User: A phenylalanine in a loop of this Bacillaceae acylphosphatase sits against an antibody Fv. What surrounds it?

The target: MKRLHVIVHGRVQGVGFRYYAQHEALKWDLTGWVKNNEDGTVELEAQGHEERIHLFIDKIRQGSPFSKVTHLDIQSIDPIPNEKTFRIIY

The starting Fv: VH: QVQLVESGGGVVQPGRSLRLSCAASGFTFSDYHMHWVRQAPGKGLEWVAIISDDDDKKYYADSVKGRFTISRDNSKNTLHLQMNSLRAEDTAIYYCAREYEDPDIDEFGIPLDVWGQGTTVTVSS VL: QSVLTQPPSVSEAPRQRVTISCSGSSSNKGIKFFNWYQQFPGKAPKLLIYYNNNRLSGVSDRFSGSKSGTSASLAISGLQSEDEAYYYCAAWDLDLNAGVFGGGTKLTVL

Expert: The target's F66 and P65 lie against rings and other hydrophobic side chains of the antibody. Nearby are the target's G14–V15–G16 loop and a helix carrying R18, Y19, Y20, H23 and K27. Numbering runs sequentially along each chain, not by an antibody scheme. All structures and outcomes here are predictions, with no measurements behind them.

User: Does heavy-chain F108Y reduce affinity for the target?

Expert: No, predicted affinity stays about the same. This CDR-H3 ring trades the target's G16 for Y19 while keeping F66, and heavy-chain E107 gains a backbone hydrogen bond to G16. Either ring seems to fit. The start remains the working design.

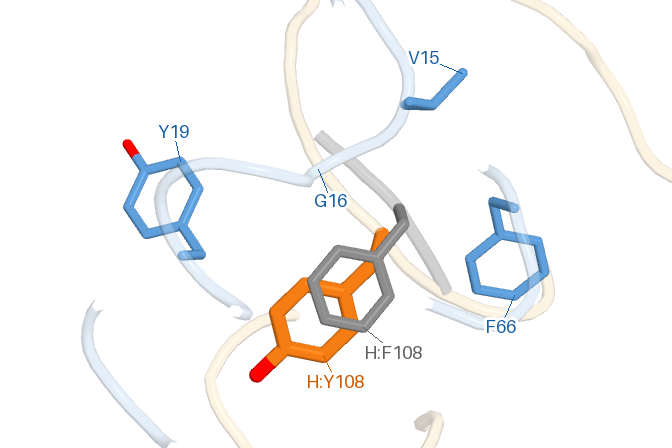
Heavy-chain F108Y near V15, G16, Y19 and F66, with the old side chain gray, the new one orange and target residues blue. Throughout, dashed lines are the polar contacts of just the one model drawn; some don't hold up in repeat predictions, and the text doesn't count them.

User: What is heavy-chain E107K + light-chain N97D likely to do?

Expert: Likely enhance binding greatly, so this becomes the working design. In CDR-H3, E107 rests on the target's Y19, whereas K107 only brushes V15, G16 and Y19. In CDR-L3, a faint contact moves from the target's P65 to Q62. These contacts don't explain the gain, and neither swap can be credited alone.

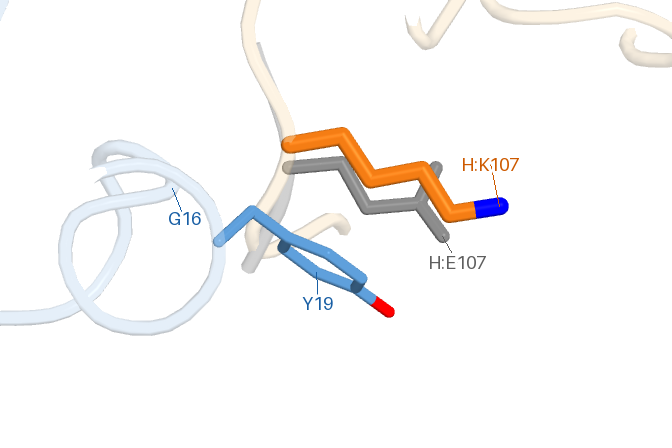
Heavy-chain E107K beside the target's G16 and Y19.

User: Does heavy-chain I50L cost us anything?

Expert: No, predicted binding holds. Both similarly sized side chains just graze the target's F66 from CDR-H2. I50 stays.

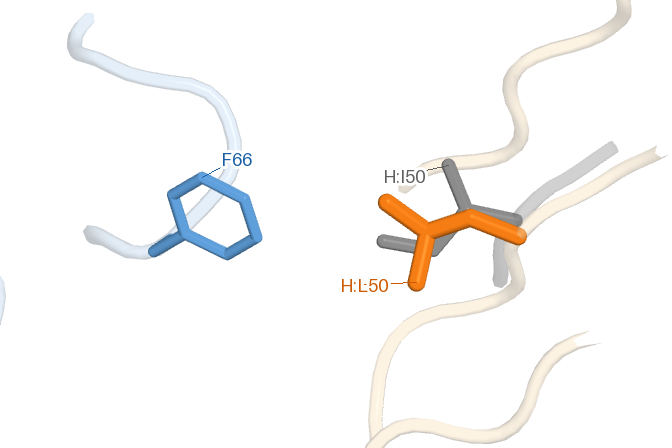
Heavy-chain I50L beside the target's F66.

User: Judge heavy-chain D54F: does binding drop?

Expert: No, it is predicted to climb, and the swap joins the working design. This CDR-H2 position gives up a salt bridge with the target's K68 and finds no steady contact, while heavy-chain H33 now leans on F66. The benefit may be indirect.

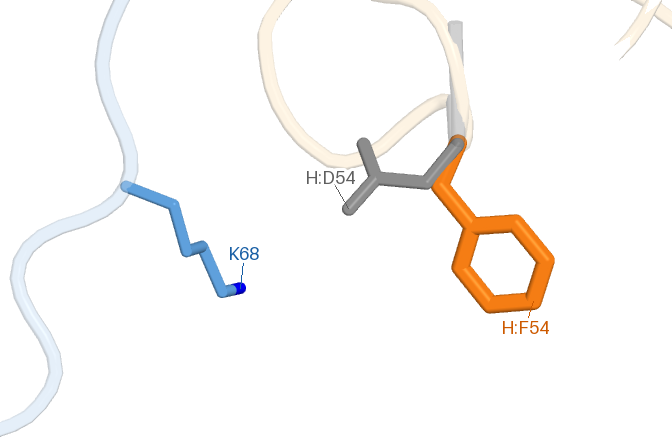
Heavy-chain D54F with the target's K68.

User: Can light-chain L94T be regarded as beneficial?

Expert: No, it is predicted to be very detrimental, so L94 stays. This CDR-L3 leucine covers the target's Y20 and H23; threonine only hydrogen-bonds to H23. Heavy-chain F108 reaches Y20, but heavy-chain K57 leaves the target's P65 and heavy-chain D106 loses its bond to N36. A polar contact apparently cannot replace the hydrophobic cover.

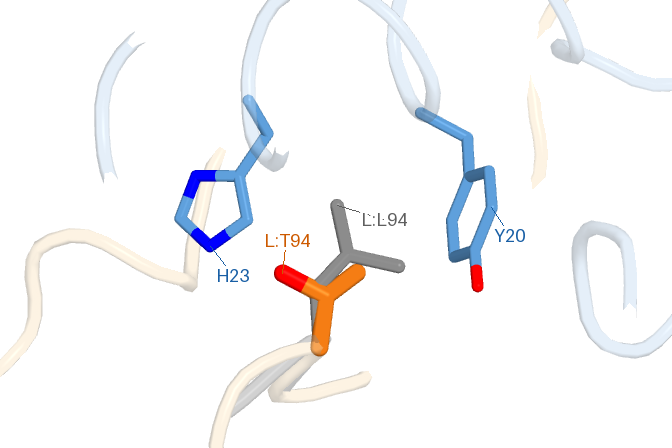
Light-chain L94T beside the target's Y20 and H23.

User: Evaluate heavy-chain D56E + K107Y: better, worse or equivalent?

Expert: A far worse predicted binder, so neither swap is kept. CDR-H2 position 56 loses its faint touch on the target's K68. Y107 settles on the target's Y19 but stops brushing G14 through G16, and light-chain K32 comes off H23. Either swap could be responsible.

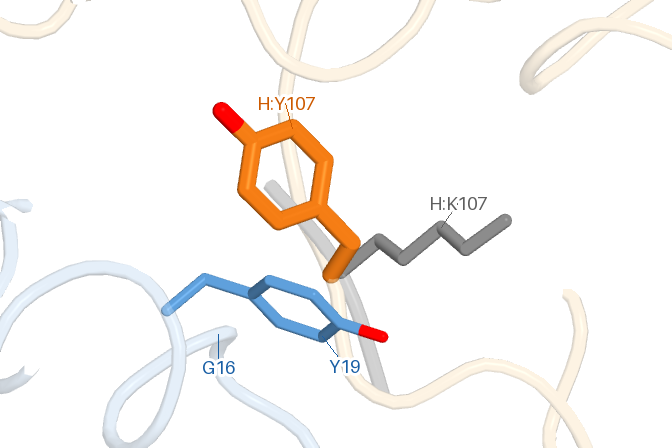
Heavy-chain K107Y beside the target's G16 and Y19.

User: Does heavy-chain D106R reduce affinity?

Expert: Yes, sharply in the prediction, and D106 stays. This CDR-H3 aspartate hydrogen-bonds to the target's N36 and the backbone of G14, V15 and G16, and forms a salt bridge with R18. Arginine merely lies against G14, and neighboring contacts shift. Backbone NH groups beside a positive charge presumably call for an anion.

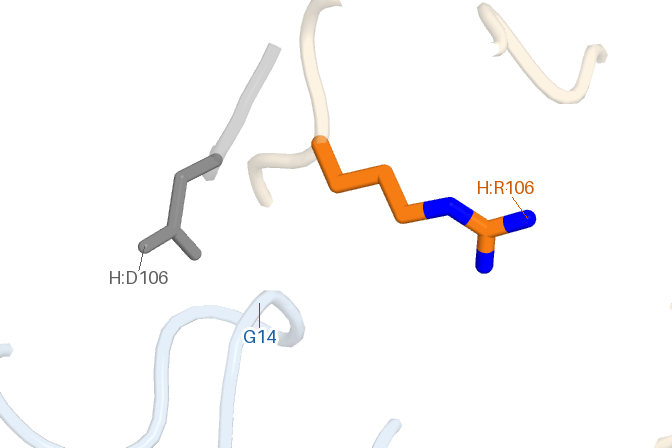
Heavy-chain D106R near the target's G14, with the old binder overlaid on the new pose.

User: What is light-chain G30L likely to do?

Expert: Likely diminish binding a great deal; the mutant is dropped. Leucine presses on the target's H23, which the CDR-L1 glycine only grazes. However, light-chain K29 loses its backbone bond to H23, and heavy-chain K57 and D106 lose the target's P65 and N36, respectively. The added bulk may displace the antibody.

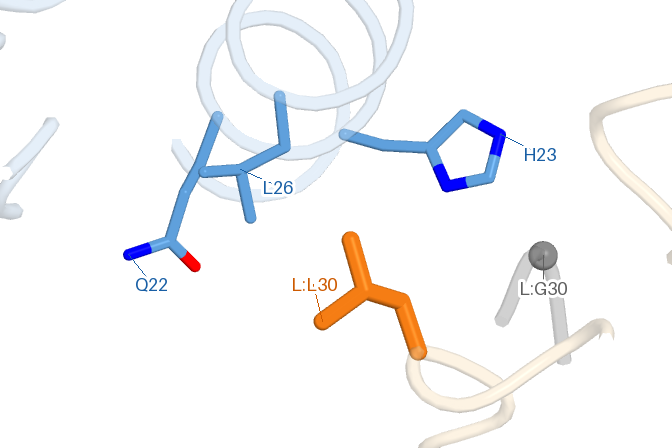
Light-chain G30L near the target's Q22, H23 and L26, with the old binder overlaid on the new pose.

User: Does light-chain F33Y cost us anything?

Expert: Yes, much predicted binding is lost, so F33 stays. This CDR-L1 phenylalanine sits against the target's Y19, which tyrosine scarcely reaches. Heavy-chain D106 also loses its bonds to the target's G14 and N36. The extra hydroxyl may spoil a close fit.

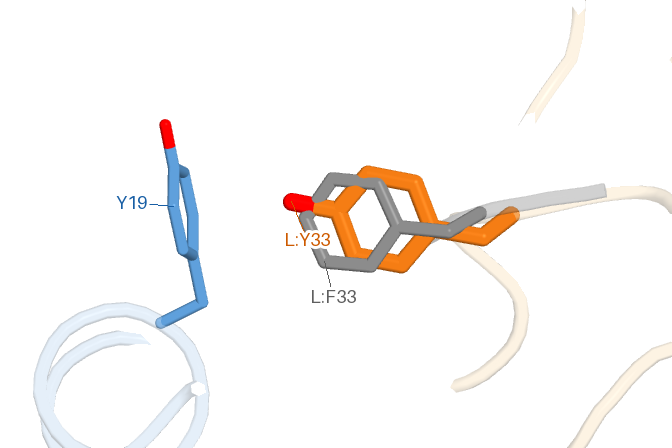
Light-chain F33Y beside the target's Y19.

User: Judge heavy-chain E99N: does binding drop?

Expert: No, it climbs in the model, and this is the new working design. In CDR-H3, glutamate lies against the target's F66, while asparagine hardly meets it. Removing a charge beside a hydrophobic ring may help, though the contacts alone don't show why.

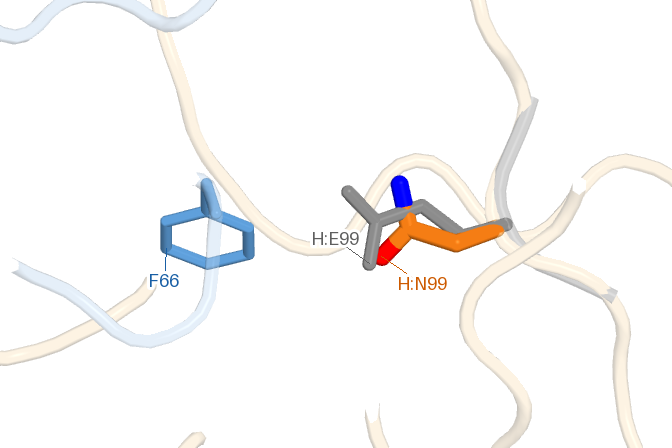
Heavy-chain E99N beside the target's F66.

User: Is light-chain F33M beneficial?

Expert: No, it is modelled as strongly detrimental and is set aside. Methionine still lies on the target's Y19, and heavy-chain I50 gains contact with F66, so the contacts don't account for it. Together with F33Y, this suggests a preference for a plain, rigid ring.

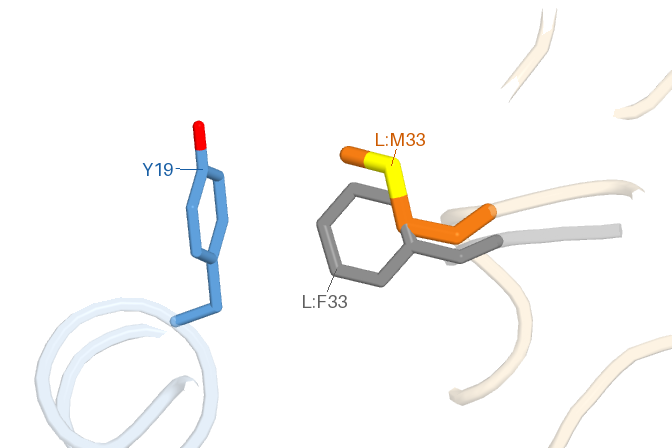
Light-chain F33M beside the target's Y19.

User: Evaluate heavy-chain E101F: better, worse or equivalent?

Expert: Equivalent, as computed. The CDR-H3 glutamate has no lasting contact, and phenylalanine only skims the target's G14, probably too little to matter. E101 stays.

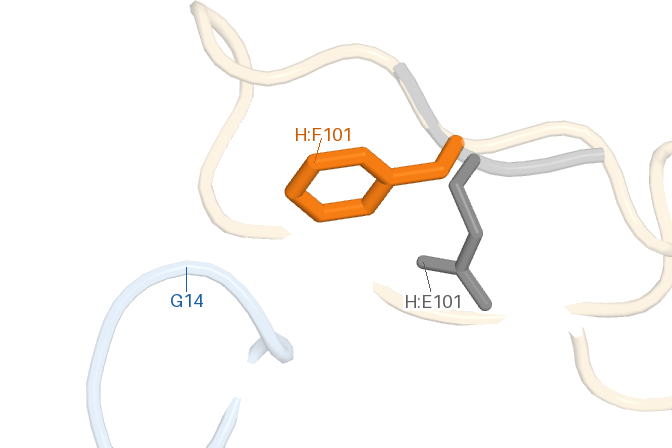
Heavy-chain E101F near the target's G14.

User: Does heavy-chain D104E reduce affinity?

Expert: No, predicted affinity is essentially unchanged. Neither acid holds on to the target from this CDR-H3 position, though heavy-chain K107 gains a backbone bond to the target's G16. D104 stays.

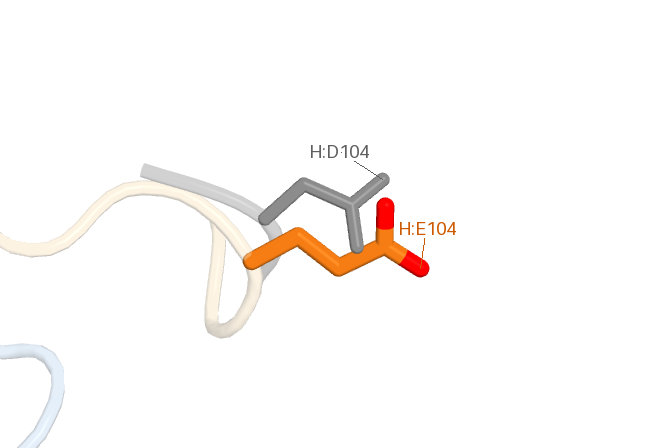
Heavy-chain D104E, with no target residue close enough to draw.

User: What is heavy-chain F108G likely to do?

Expert: Likely weaken binding severely, so F108 stays. Its ring rests on the target's G16 and F66; glycine only brushes those and V15. Heavy-chain I50 meets F66, but light-chain K29 loses its bond to the target's H23. Since tyrosine is tolerated, aromatic bulk seems to be what counts.

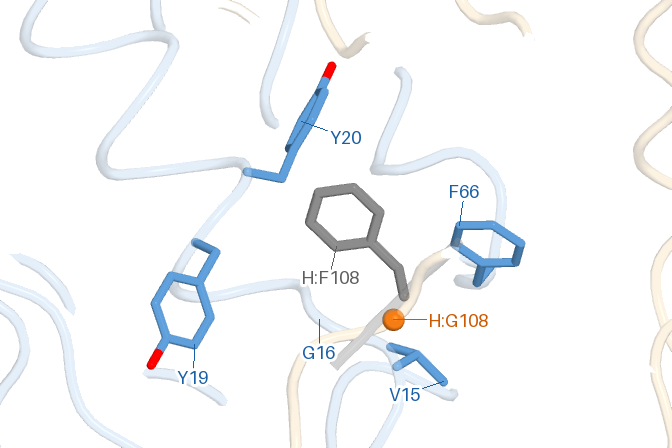
Heavy-chain F108G among the target's V15, G16, Y19, Y20 and F66.

User: Does light-chain L94S cost us anything?

Expert: Yes, predicted binding falls steeply, and the swap is discarded. Serine keeps the target's H23 but loses Y20. As with threonine, a short polar side chain seems unable to span both rings.

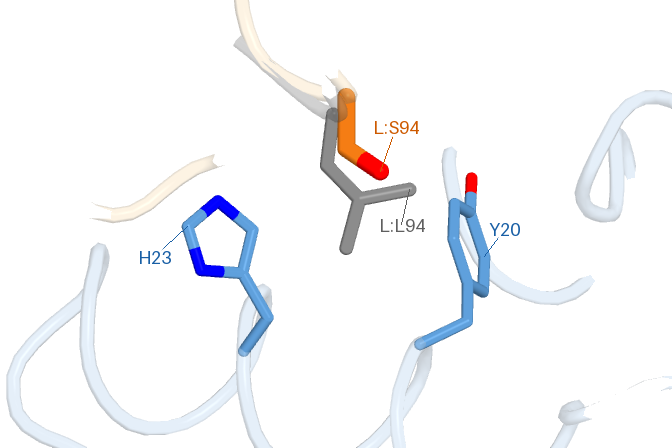
Light-chain L94S beside the target's Y20 and H23.

User: Judge heavy-chain D106R + G109W: does binding drop?

Expert: Yes, it is predicted to drop heavily, and neither swap is kept. R106 again forfeits the aspartate's polar network, while W109, like glycine, only grazes the target's F66. Other contacts rearrange, including loss of light-chain D95's salt bridge with the target's K27. D106R is damaging alone, so tryptophan's own effect is unclear.

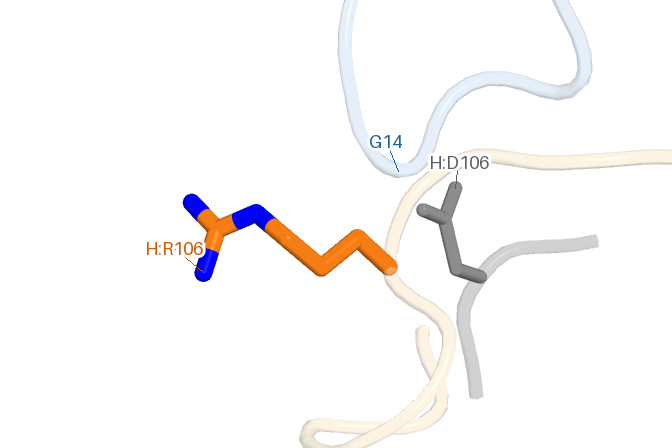
Heavy-chain D106R near the target's G14, with the old binder overlaid on the new pose.

User: Which design comes out best?

Expert: The one with heavy-chain D54F + E99N + E107K + light-chain N97D, predicted to bind far better than the start. In its confidently modelled interface, heavy-chain F54 does rest on the target's R11.

Its sequence: VH: QVQLVESGGGVVQPGRSLRLSCAASGFTFSDYHMHWVRQAPGKGLEWVAIISDFDDKKYYADSVKGRFTISRDNSKNTLHLQMNSLRAEDTAIYYCARNYEDPDIDKFGIPLDVWGQGTTVTVSS VL: QSVLTQPPSVSEAPRQRVTISCSGSSSNKGIKFFNWYQQFPGKAPKLLIYYNNNRLSGVSDRFSGSKSGTSASLAISGLQSEDEAYYYCAAWDLDLDAGVFGGGTKLTVL

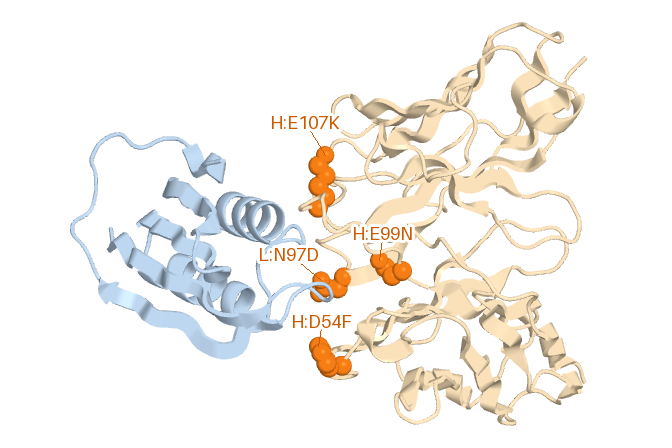
The final complex, with the target pale blue, the binder pale orange and side chains that differ from the start as orange spheres.

User: So what does this target want?

Expert: The predictions favor an aspartate at heavy-chain 106 for the target's G14–G16 backbone, R18 and N36, and an aromatic at heavy-chain 108 against F66. They favor light-chain F33 on the target's Y19, light-chain L94 across Y20 and H23, and glycine at light-chain 30. Phenylalanine at heavy-chain 54 and asparagine at heavy-chain 99 beat the original acids, and heavy-chain K107 with light-chain D97 is favored as a pair.

Other contacts have no swap testing them. Heavy-chain H33 and Y59 and light-chain W92 surround the target's P65 and F66, and heavy-chain K57 bonds to the neighboring backbone. Heavy-chain D53 and light-chain D95 pair with the target's R11 and K27, respectively.

The predictions argue against arginine at heavy-chain 106, losing the ring at heavy-chain 108, small polar residues at light-chain 94, bulk at light-chain 30, and even mild substitutes for light-chain F33.